# Nanobody substitutions against a UspA-family universal stress protein

The target was a nucleotide-binding universal stress protein of the UspA family, from Actinomycetes.

Target sequence: MPAGPFHRILVGWDASPAAHTALVTALSLADGQGTVIARAVLTPPEHAETRGEQRRDMEAQRDWLEDQFTRSVHTAPTRGAHVRLEWGEHTDVPDDLRTCATDHGCDLVVVGRHGEDSRLRIAGLGPVARAMVQDTDLPVLLVSATATR

Starting nanobody, numbered sequentially along the chain: DVQLVESGGGLVQPGGSLRLSCAASGFDSSIRRSGWFRQAPGKEREFIGAIITRTGTTYYADSEQGRFTISRDNSKNTLYLQMNSLRPEDTAVYYCAKTNIVPLNVILPEDVDYWGQGTLVTVSS

Predicted structure:
């Protein structure tokens, strides 16, 4: 496929099925000299579920998110784009994503329509997706977990 | 907060070897990569290679194969660069770097969180 039209793309990364689709979609939309930034926003753990032993600490979450990111990127050609995962620590996920996109000069934001698959909640339009659509000054592309091509 | 101090640079003849050290002080559990860069006179800073913090696996820029080896000693919190078969074009300031960013391969200088001060390596007769 030919190189895409966007130079710097931010991808909201929580390793959900929709986030995997978002990353692959961003790779297909990036130009050959562009950059794709997956941004994983970590919220400080306040309450671990009882059974939810725990993702122990933030370090375990980073390990898992890195593993899933690496697997996802290997499913699609990068076409020469720079691709990286970076971290935010914030309780307001959409605000972190908007700030990151602005600070990096992004020209597209891609997020899943369904939030937090890694938090195992799948319903309608997720709260992150809704907030990004409502309050982001950049183009926002929403993808579903079953998107193809 | 992390501070990095390189050492081991100096003057060496072509064909020689040097081992650079990067002593780290402080702690940052979010670090995902540690590696080496160099900057030759009049050139941009160039990625040499890195070690993956979680696994200890090393990898190198496509242009750097076979002559340089990265290793670490966790008990001393020290990163090493072993340089063999040195050539005059290896003359540069060598920098230690650490980042919390996960790249596909190459670490861009703009993505580095912690830099050392650099150590000069001169390869000359």
């Amino acid at each position: 496929m030919p190189a895409g039209p966007f130079h710097r793309i931010l991808v909201g990364w929580d390793a959900s099925p929709a986030a995997h689709t978002a990353l692959v979609t961003a790779l297909s939309l990036a130009d050959g000299q562009g950059t794709v930034i997956a941004r994983a926003v970590l919220t400080p753990p306040e309450h671990a579920e009882t059974r939810g032993e725990q993702r122990r600490d933030m370090e375990a979450q980073r390990d898992w998110l890195e593993d899933q990111f690496t697997r996802s990127v290997h499913t699609a050609p990068t076409r020469g784009a720079h691709v990286r995962l970076e971290w935010g620590e914030h309780t307001d996920v959409p605000d972190d994503l908007r700030t990151c996109a602005t600070d990096h000069g992004c020209d597209l934001v891609v997020v899943g329509r369904h939030g937090e698959d890694s938090r195992l909640r799948i319903a309608g339009l997720g709260p992150v997706a809704r907030a990004m659509v409502q309050d982001t000054d950049l183009p926002v592309l929403l993808v579903s977990a079953t998107a193809t091509r | 907060d992390v501070q990095l101090v390189e050492s081991g640079g100096g003057l060496v003849q072509p064909g020689g070897s040097l081992r650079l050290s990067c002593a780290a002080s402080g702690f940052d559990s979010s670090i995902r990569r540690s590696g080496w860069f160099r900057q030759a006179p009049g050139k941009e800073r160039e990625f040499i290679g890195a070690i993956i913090t979680r696994t200890g696996t090393t990898y190198y820029a496509d242009s750097e194969q076979g002559r340089f080896t990265i290793s670490r000693d966790n008990s001393k919190n020290t990163l090493y660069l072993q340089m063999n078969s040195l050539r005059p074009e290896d003359t540069a300031v060598y920098y230690c770097a650490k980042t919390n960013i996960v790249p596909l391969n190459v670490i861009l200088p703009e993505d580095v969180d912690y830099w050392g001060q650099g150590t000069l390596v001169t390869v000359s007769s």

All structures and outcomes here were predicted by computation, and none was confirmed by experiment.

## 1. Mutant L104Y

The binder's L104, in CDR3, lay against target V73 and T78 and shared a backbone hydrogen bond with V83. The predicted verdict on L104Y was inconsequential, so the starting design remained the incumbent.

The tyrosine kept those contacts, added packing against target H74 and V83, and hydrogen-bonded to H74. Elsewhere, binder S29 gained a hydrogen bond to target E59, while binder R32 came close to the similarly charged target R62. The added contacts brought no clear net benefit.

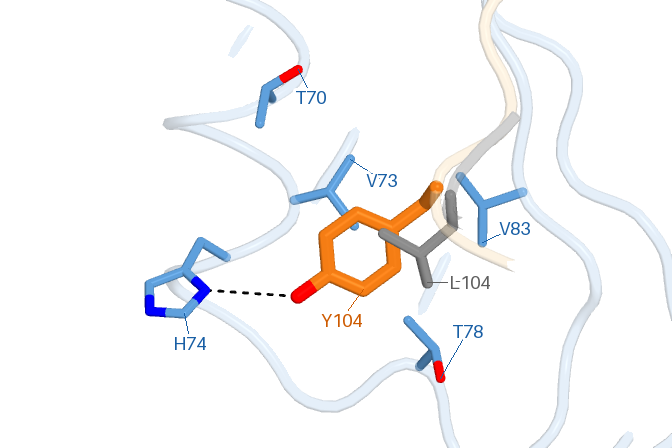
L104Y beside target V73, H74, T78 and V83, with the old side chain gray, the new one orange and the target's residues blue. These views use one predicted model apiece and draw its polar contacts as dashes; the text follows the consensus of the predictions, so the two can differ.

## 2. Mutant S30N, L104Y, V106I

L104Y returned with S30N in CDR1, where the serine rested on target R62, and V106I in CDR3, where the valine had no stable contact. In the model, these substitutions rendered the binder stickier toward the target, and the mutant became the incumbent.

Binder N30 hydrogen-bonded to target R62, binder I106 grazed target H82, and the tyrosine repeated its earlier contacts. Since L104Y alone had been neutral, the gain probably needed at least one of the other substitutions, perhaps through the new hydrogen bond.

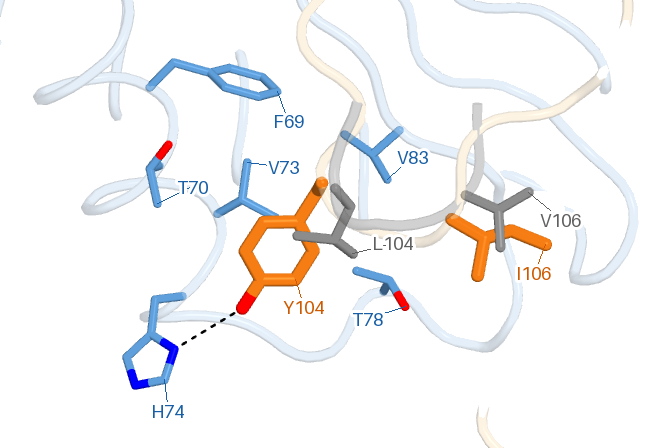
L104Y and V106I, shown with target F69, V73, H74, T78 and V83.

## 3. Mutant R32P, L108G

Binder R32, in CDR1, formed salt bridges with target D63 and E66 and leaned on R62 and W87. Binder L108, in CDR3, touched target H82. With R32P and L108G, predicted affinity was greatly diminished versus the incumbent.

The mutant could not be placed reliably on the target. Proline cannot form salt bridges and glycine has no side chain to pack, so either substitution could have been responsible.

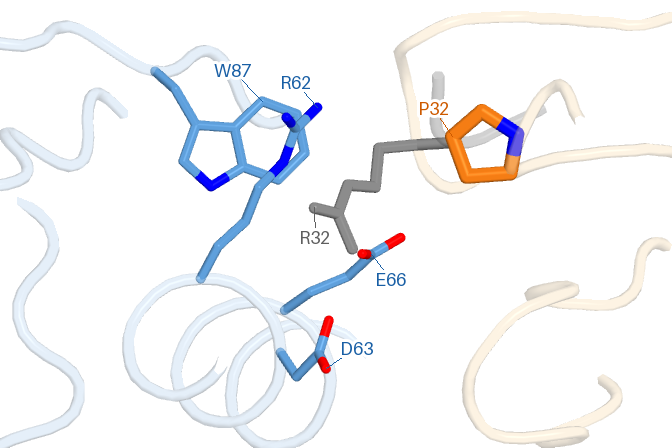
R32P, shown with target R62, D63, E66 and W87.

## 4. Mutant R33N, R54H, N105D

Binder R33, in CDR1, formed a salt bridge with target E66, and binder R54, in CDR2, lay against target D63. Binder N105, in CDR3, had no lasting contact. The computed call on R33N, R54H and N105D together was much worse.

No dependable binding arrangement emerged. Removing two arginines and adding an aspartate may have made the binder a poor match for the target's acidic helix, though the individual effects were not separated.

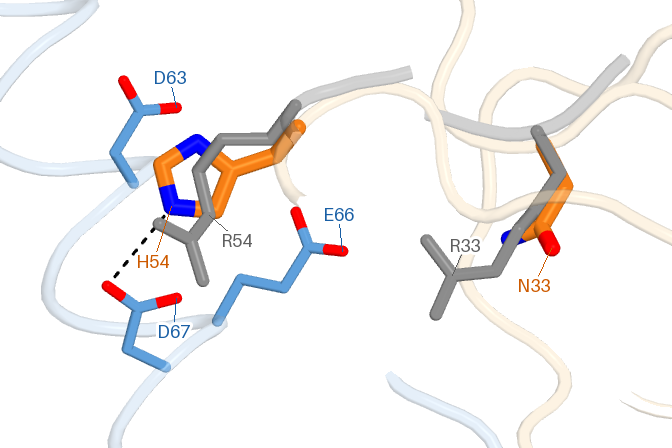
R54H and R33N, shown with target D63, E66 and D67.

## 5. Mutant Y104R

Binder Y104 covered target V73, H74, T78 and V83 and hydrogen-bonded to H74. When the binder took on Y104R, its predicted engagement with the target was impaired.

The arginine kept the packing against target V73 and V83 and the backbone bond to V83, and it added a hydrogen bond to the backbone of V73. It lost target H74 and T78. Leucine had matched tyrosine without reaching H74, so the likelier costs were the lost T78 contact and a charge on a largely nonpolar patch.

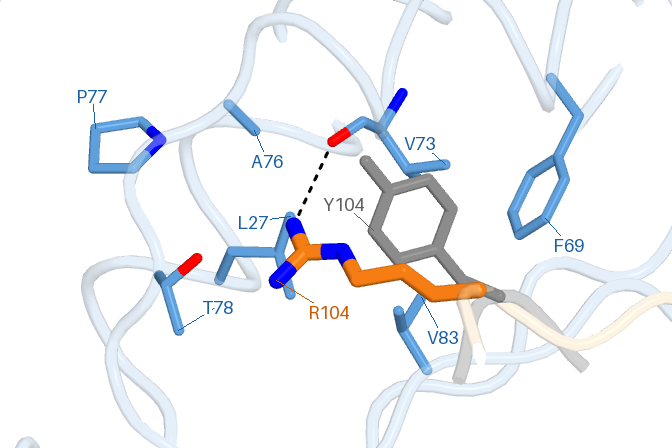
Y104R, shown with target F69, V73, T78 and V83.

## 6. Mutant R32H, L108Y

Histidine replaced binder R32, the partner of target D63 and E66, and tyrosine replaced binder L108 beside target H82. The modelled verdict on the pair was strongly detrimental.

The prediction settled on no trustworthy complex. Histidine is shorter than arginine and mostly neutral, so it probably could not sustain the salt bridges, but the bulkier tyrosine may also have interfered.

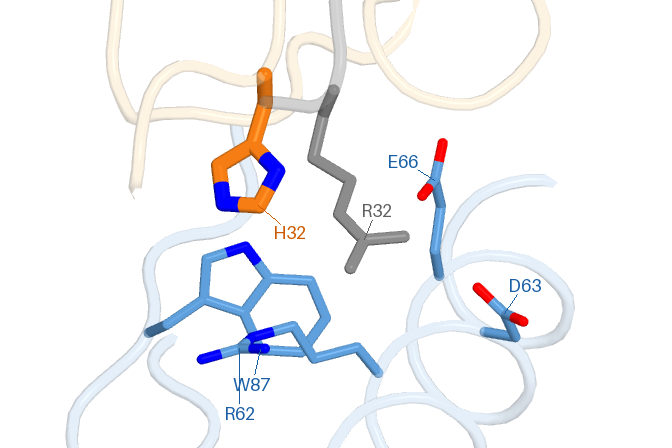
R32H, shown with target R62, D63, E66 and W87.

## 7. Mutant N105R

Binder N105 followed Y104 in the loop and made no consistent contact with the target. In the prediction, N105R left the binder far less sticky toward the target.

The arginine found no stable partner either. Binder Y104 lost its hydrogen bond to target H74, while binder E110 gained a salt bridge with target R8. These shifts did not explain so large a loss, although a long, charged side chain might have disturbed the loop's shape.

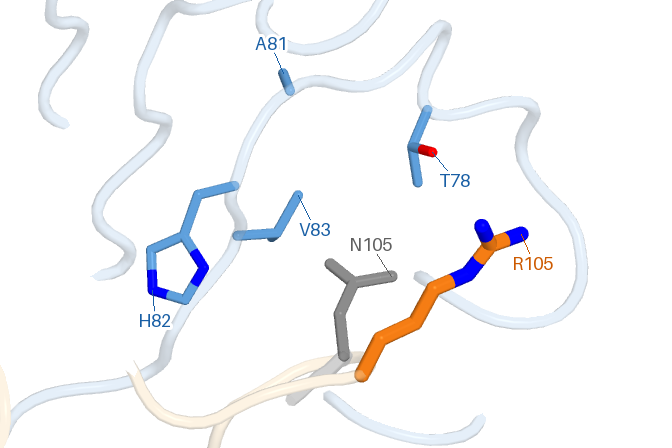
N105R, shown with target T78, A81, H82 and V83.

## 8. Mutant V102Y, L108Y

Binder V102, in CDR3, nestled among target E66, F69 and L85, with its backbone hydrogen-bonded to that of L85. Binder L108 rested on target H82. With tyrosine at both positions, expected affinity fell far below the incumbent's.

The binder's placement was too uncertain to read contacts from. An aromatic ring was plausibly too large for the valine's space between target helix and strand, though L108Y could have shared the blame.

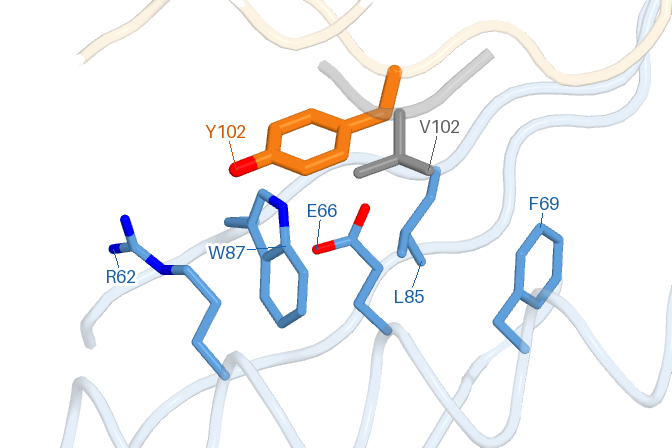
V102Y, shown with target E66, F69, L85 and W87.

## 9. Mutant R32K, I101L, Y104L

Binder R32 bridged target D63 and E66, binder I101 in CDR3 lay across target R84 and E86, and binder Y104 occupied the patch around target V73. For R32K, I101L and Y104L together, the predicted call was much worse.

No reliable complex was obtained. Leucine had been adequate at position 104 earlier, which pointed toward the other substitutions. Lysine keeps arginine's charge but lacks its reach and forked hydrogen-bonding group, while leucine branches differently from isoleucine.

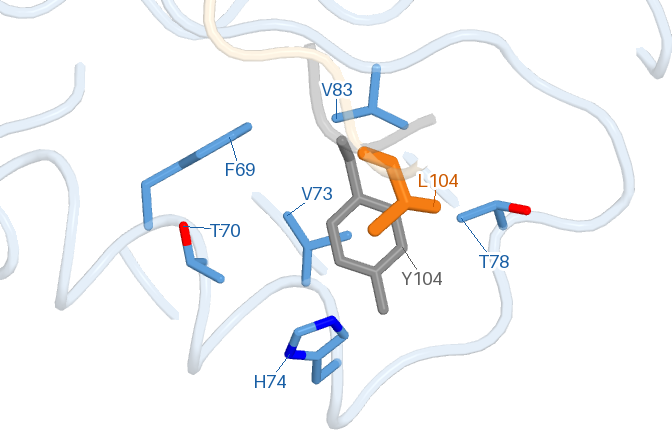
Y104L, shown with target V73, H74, T78 and V83.

## 10. Mutant R33S, Y104N

Binder R33 paired with target E66, and binder Y104 spanned target V73, H74, T78 and V83. Once the binder took on R33S and Y104N, its modelled engagement was severely impaired.

The serine made no stable contact, and the asparagine held only target V73 and V83. Binder R32 also lost both salt bridges, and binder V102 lost target F69. Binder R54 picked up a salt bridge with target E66, and binder I106 settled against target H82, but these did not compensate. The damage seemed to spread beyond the substituted positions.

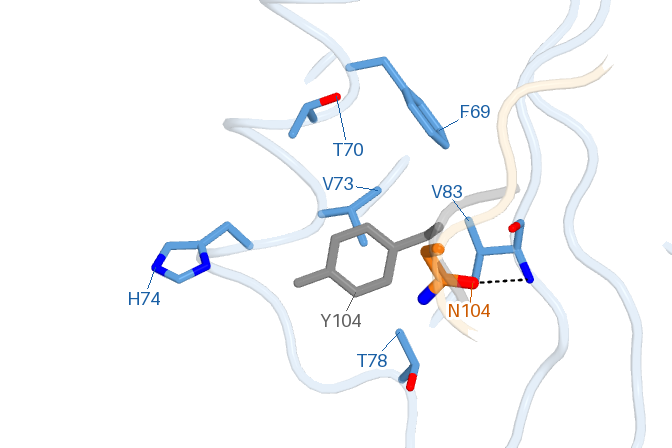
Y104N, shown with target V73, H74, T78 and V83.

## 11. Mutant D111G

Binder D111, late in CDR3, formed a salt bridge with target R84 and a hydrogen bond with H82. The computed verdict on D111G was strongly detrimental.

This substitution alone left the binder without a credible placement. The carboxylate probably fastened this end of the loop to the target strand, and glycine may also have loosened the backbone.

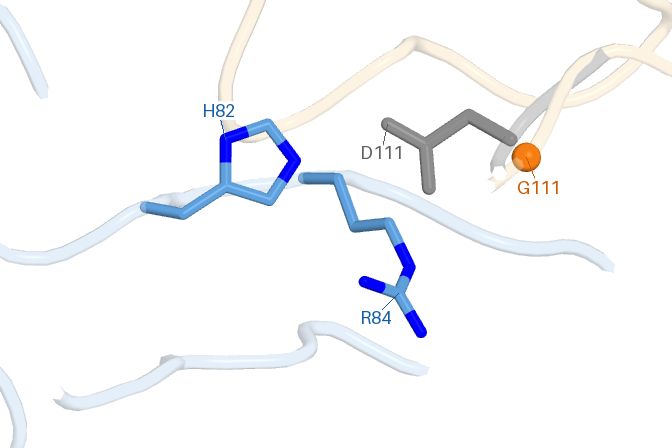
D111G laid onto the incumbent's pose, with target H82 and R84.

## 12. Mutant V102I

V102I added a single carbon to the binder side chain lodged among target E66, F69 and L85. In the model, it rendered the binder much less sticky toward the target.

The isoleucine kept target E66 and L85, including the backbone bond, but touched W87 in place of F69. Binder R32 lost its salt bridges with target D63 and E66. The site appeared so tight that even a little extra bulk upset the neighboring charge pairs.

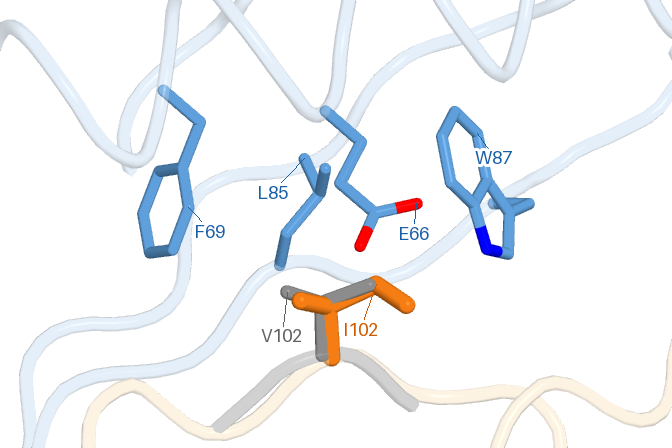
V102I, shown with target E66, F69, L85 and W87.

## 13. Mutant I52L, Y104H, L108F

Binder I52, in CDR2, only brushed target E66. Binder Y104 sat on the patch around target V73, and binder L108 met target H82. Under I52L, Y104H and L108F, predicted affinity was sharply diminished relative to the incumbent.

With no well-defined complex, the cause stayed unresolved. Every mutant that replaced binder L108 had fared badly, but always with other substitutions present.

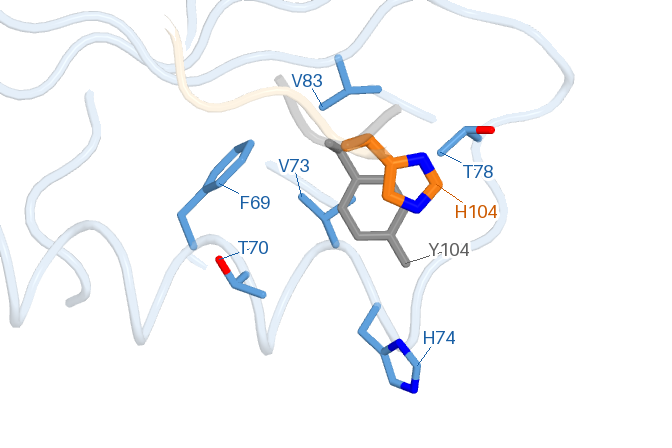
Y104H, shown with target V73, H74, T78 and V83.

## 14. Mutant N30P, R33K

Binder N30 hydrogen-bonded to target R62, and binder R33 formed a salt bridge with target E66. The modelled call on N30P with R33K was far worse.

The binding geometry was left uncertain. Proline removed the hydrogen-bonding side chain and may have distorted CDR1, while lysine may have reached the glutamate less well than arginine.

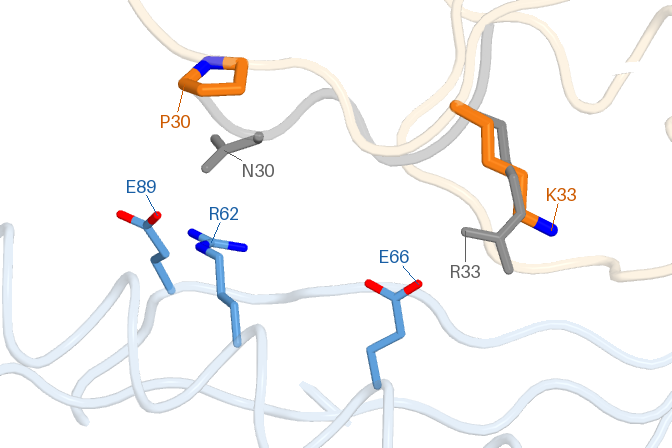
R33K and N30P laid onto the incumbent's pose, with target R62, E66 and E89.

## 15. Mutant N105G

Glycine replaced binder N105, which had no regular partner on the target. When the binder took on N105G, its predicted engagement was enhanced, and the mutant became the incumbent.

The glycine made no stable contact itself, but other CDR3 residues gained some. Binder Y104 reached target F69, binder E110 formed a salt bridge with target R84, and binder D111 packed against target H82. Given the loss with arginine here, a small, flexible residue probably helped the loop settle onto the target.

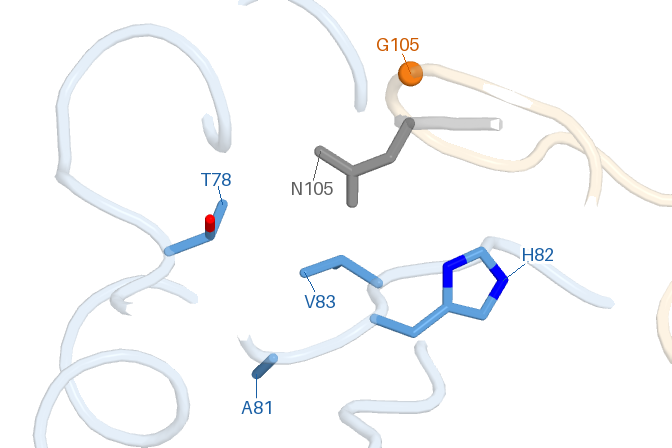
N105G, shown with target T78, A81, H82 and V83.

## 16. Mutant N30W, R54H

Binder N30 made a hydrogen bond to target R62, and binder R54 leaned on target D63. The predicted verdict on N30W with R54H was beneficial, and both were carried into the new incumbent.

The tryptophan spread across target L42, R62, W87 and E89. The histidine lay against target D63 and E66 and hydrogen-bonded to D67, while binder E110 lost its salt bridge with target R84. Either the broad indole surface or the histidine's fit along the helix could have supplied the gain. R54H had also been in mutant 4, so its effect could not be read from that group's loss.

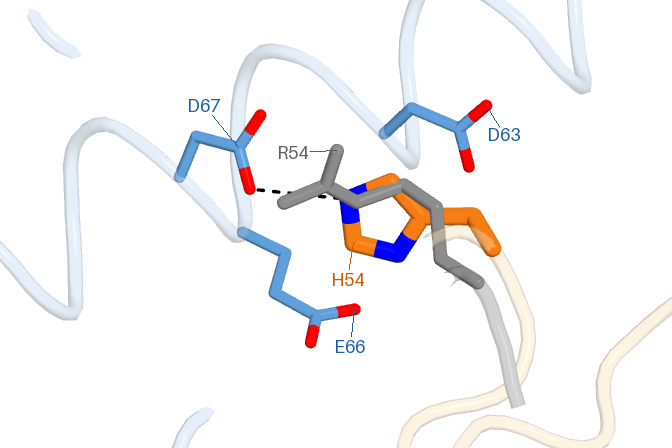
R54H, shown with target D63, E66 and D67.

## 17. Mutant D111G

D111G was tried on the updated incumbent, where binder D111 packed against and hydrogen-bonded to target H82 and formed a salt bridge with R84. In the prediction, it made the binder far less sticky toward the target.

As before, no convincing complex formed. The gains elsewhere apparently could not replace this anchor.

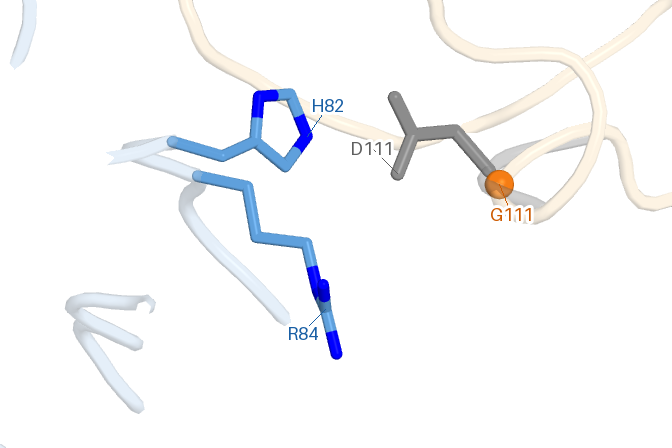
D111G overlaid on the incumbent's pose, with target H82 and R84.

## The resulting design

Mutant 16 was the best design overall and was predicted to bind far better than the starting nanobody, from which it differed by S30W, R54H, L104Y, N105G and V106I.

Final sequence: DVQLVESGGGLVQPGGSLRLSCAASGFDSWIRRSGWFRQAPGKEREFIGAIITHTGTTYYADSEQGRFTISRDNSKNTLYLQMNSLRPEDTAVYYCAKTNIVPYGIILPEDVDYWGQGTLVTVSS

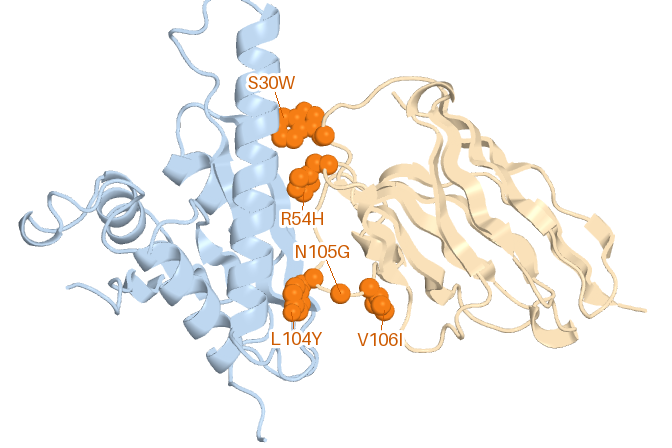
The whole final complex, with the target pale blue, the binder pale orange and the side chains that differ from the start as orange spheres.

## What the predictions favored

The predictions favored a CDR3 running along the target strand, with backbone hydrogen bonds from binder V102 to target L85 and from binder Y104 to target V83. Position 102 called for the compact valine, and position 104 for a sizeable uncharged side chain such as tyrosine or leucine. Aspartate at 111, facing target H82 and R84, was the best-supported anchor, and glycine was preferred at 105. Binder I101 and L108 added aliphatic packing, though neither was tested alone.

Against the acidic helix, the favored designs kept binder R32 and R33, which paired with target E66 and, for R32, also D63. Tryptophan at binder position 30 and histidine at 54 were favored as a pair.

The clearest changes to avoid in the binder were extra bulk at 102, arginine at 104 or 105, and loss of the aspartate at 111. Replacing binder R32 or R33, even with lysine, also looked risky, although that evidence came only from mutants with several substitutions.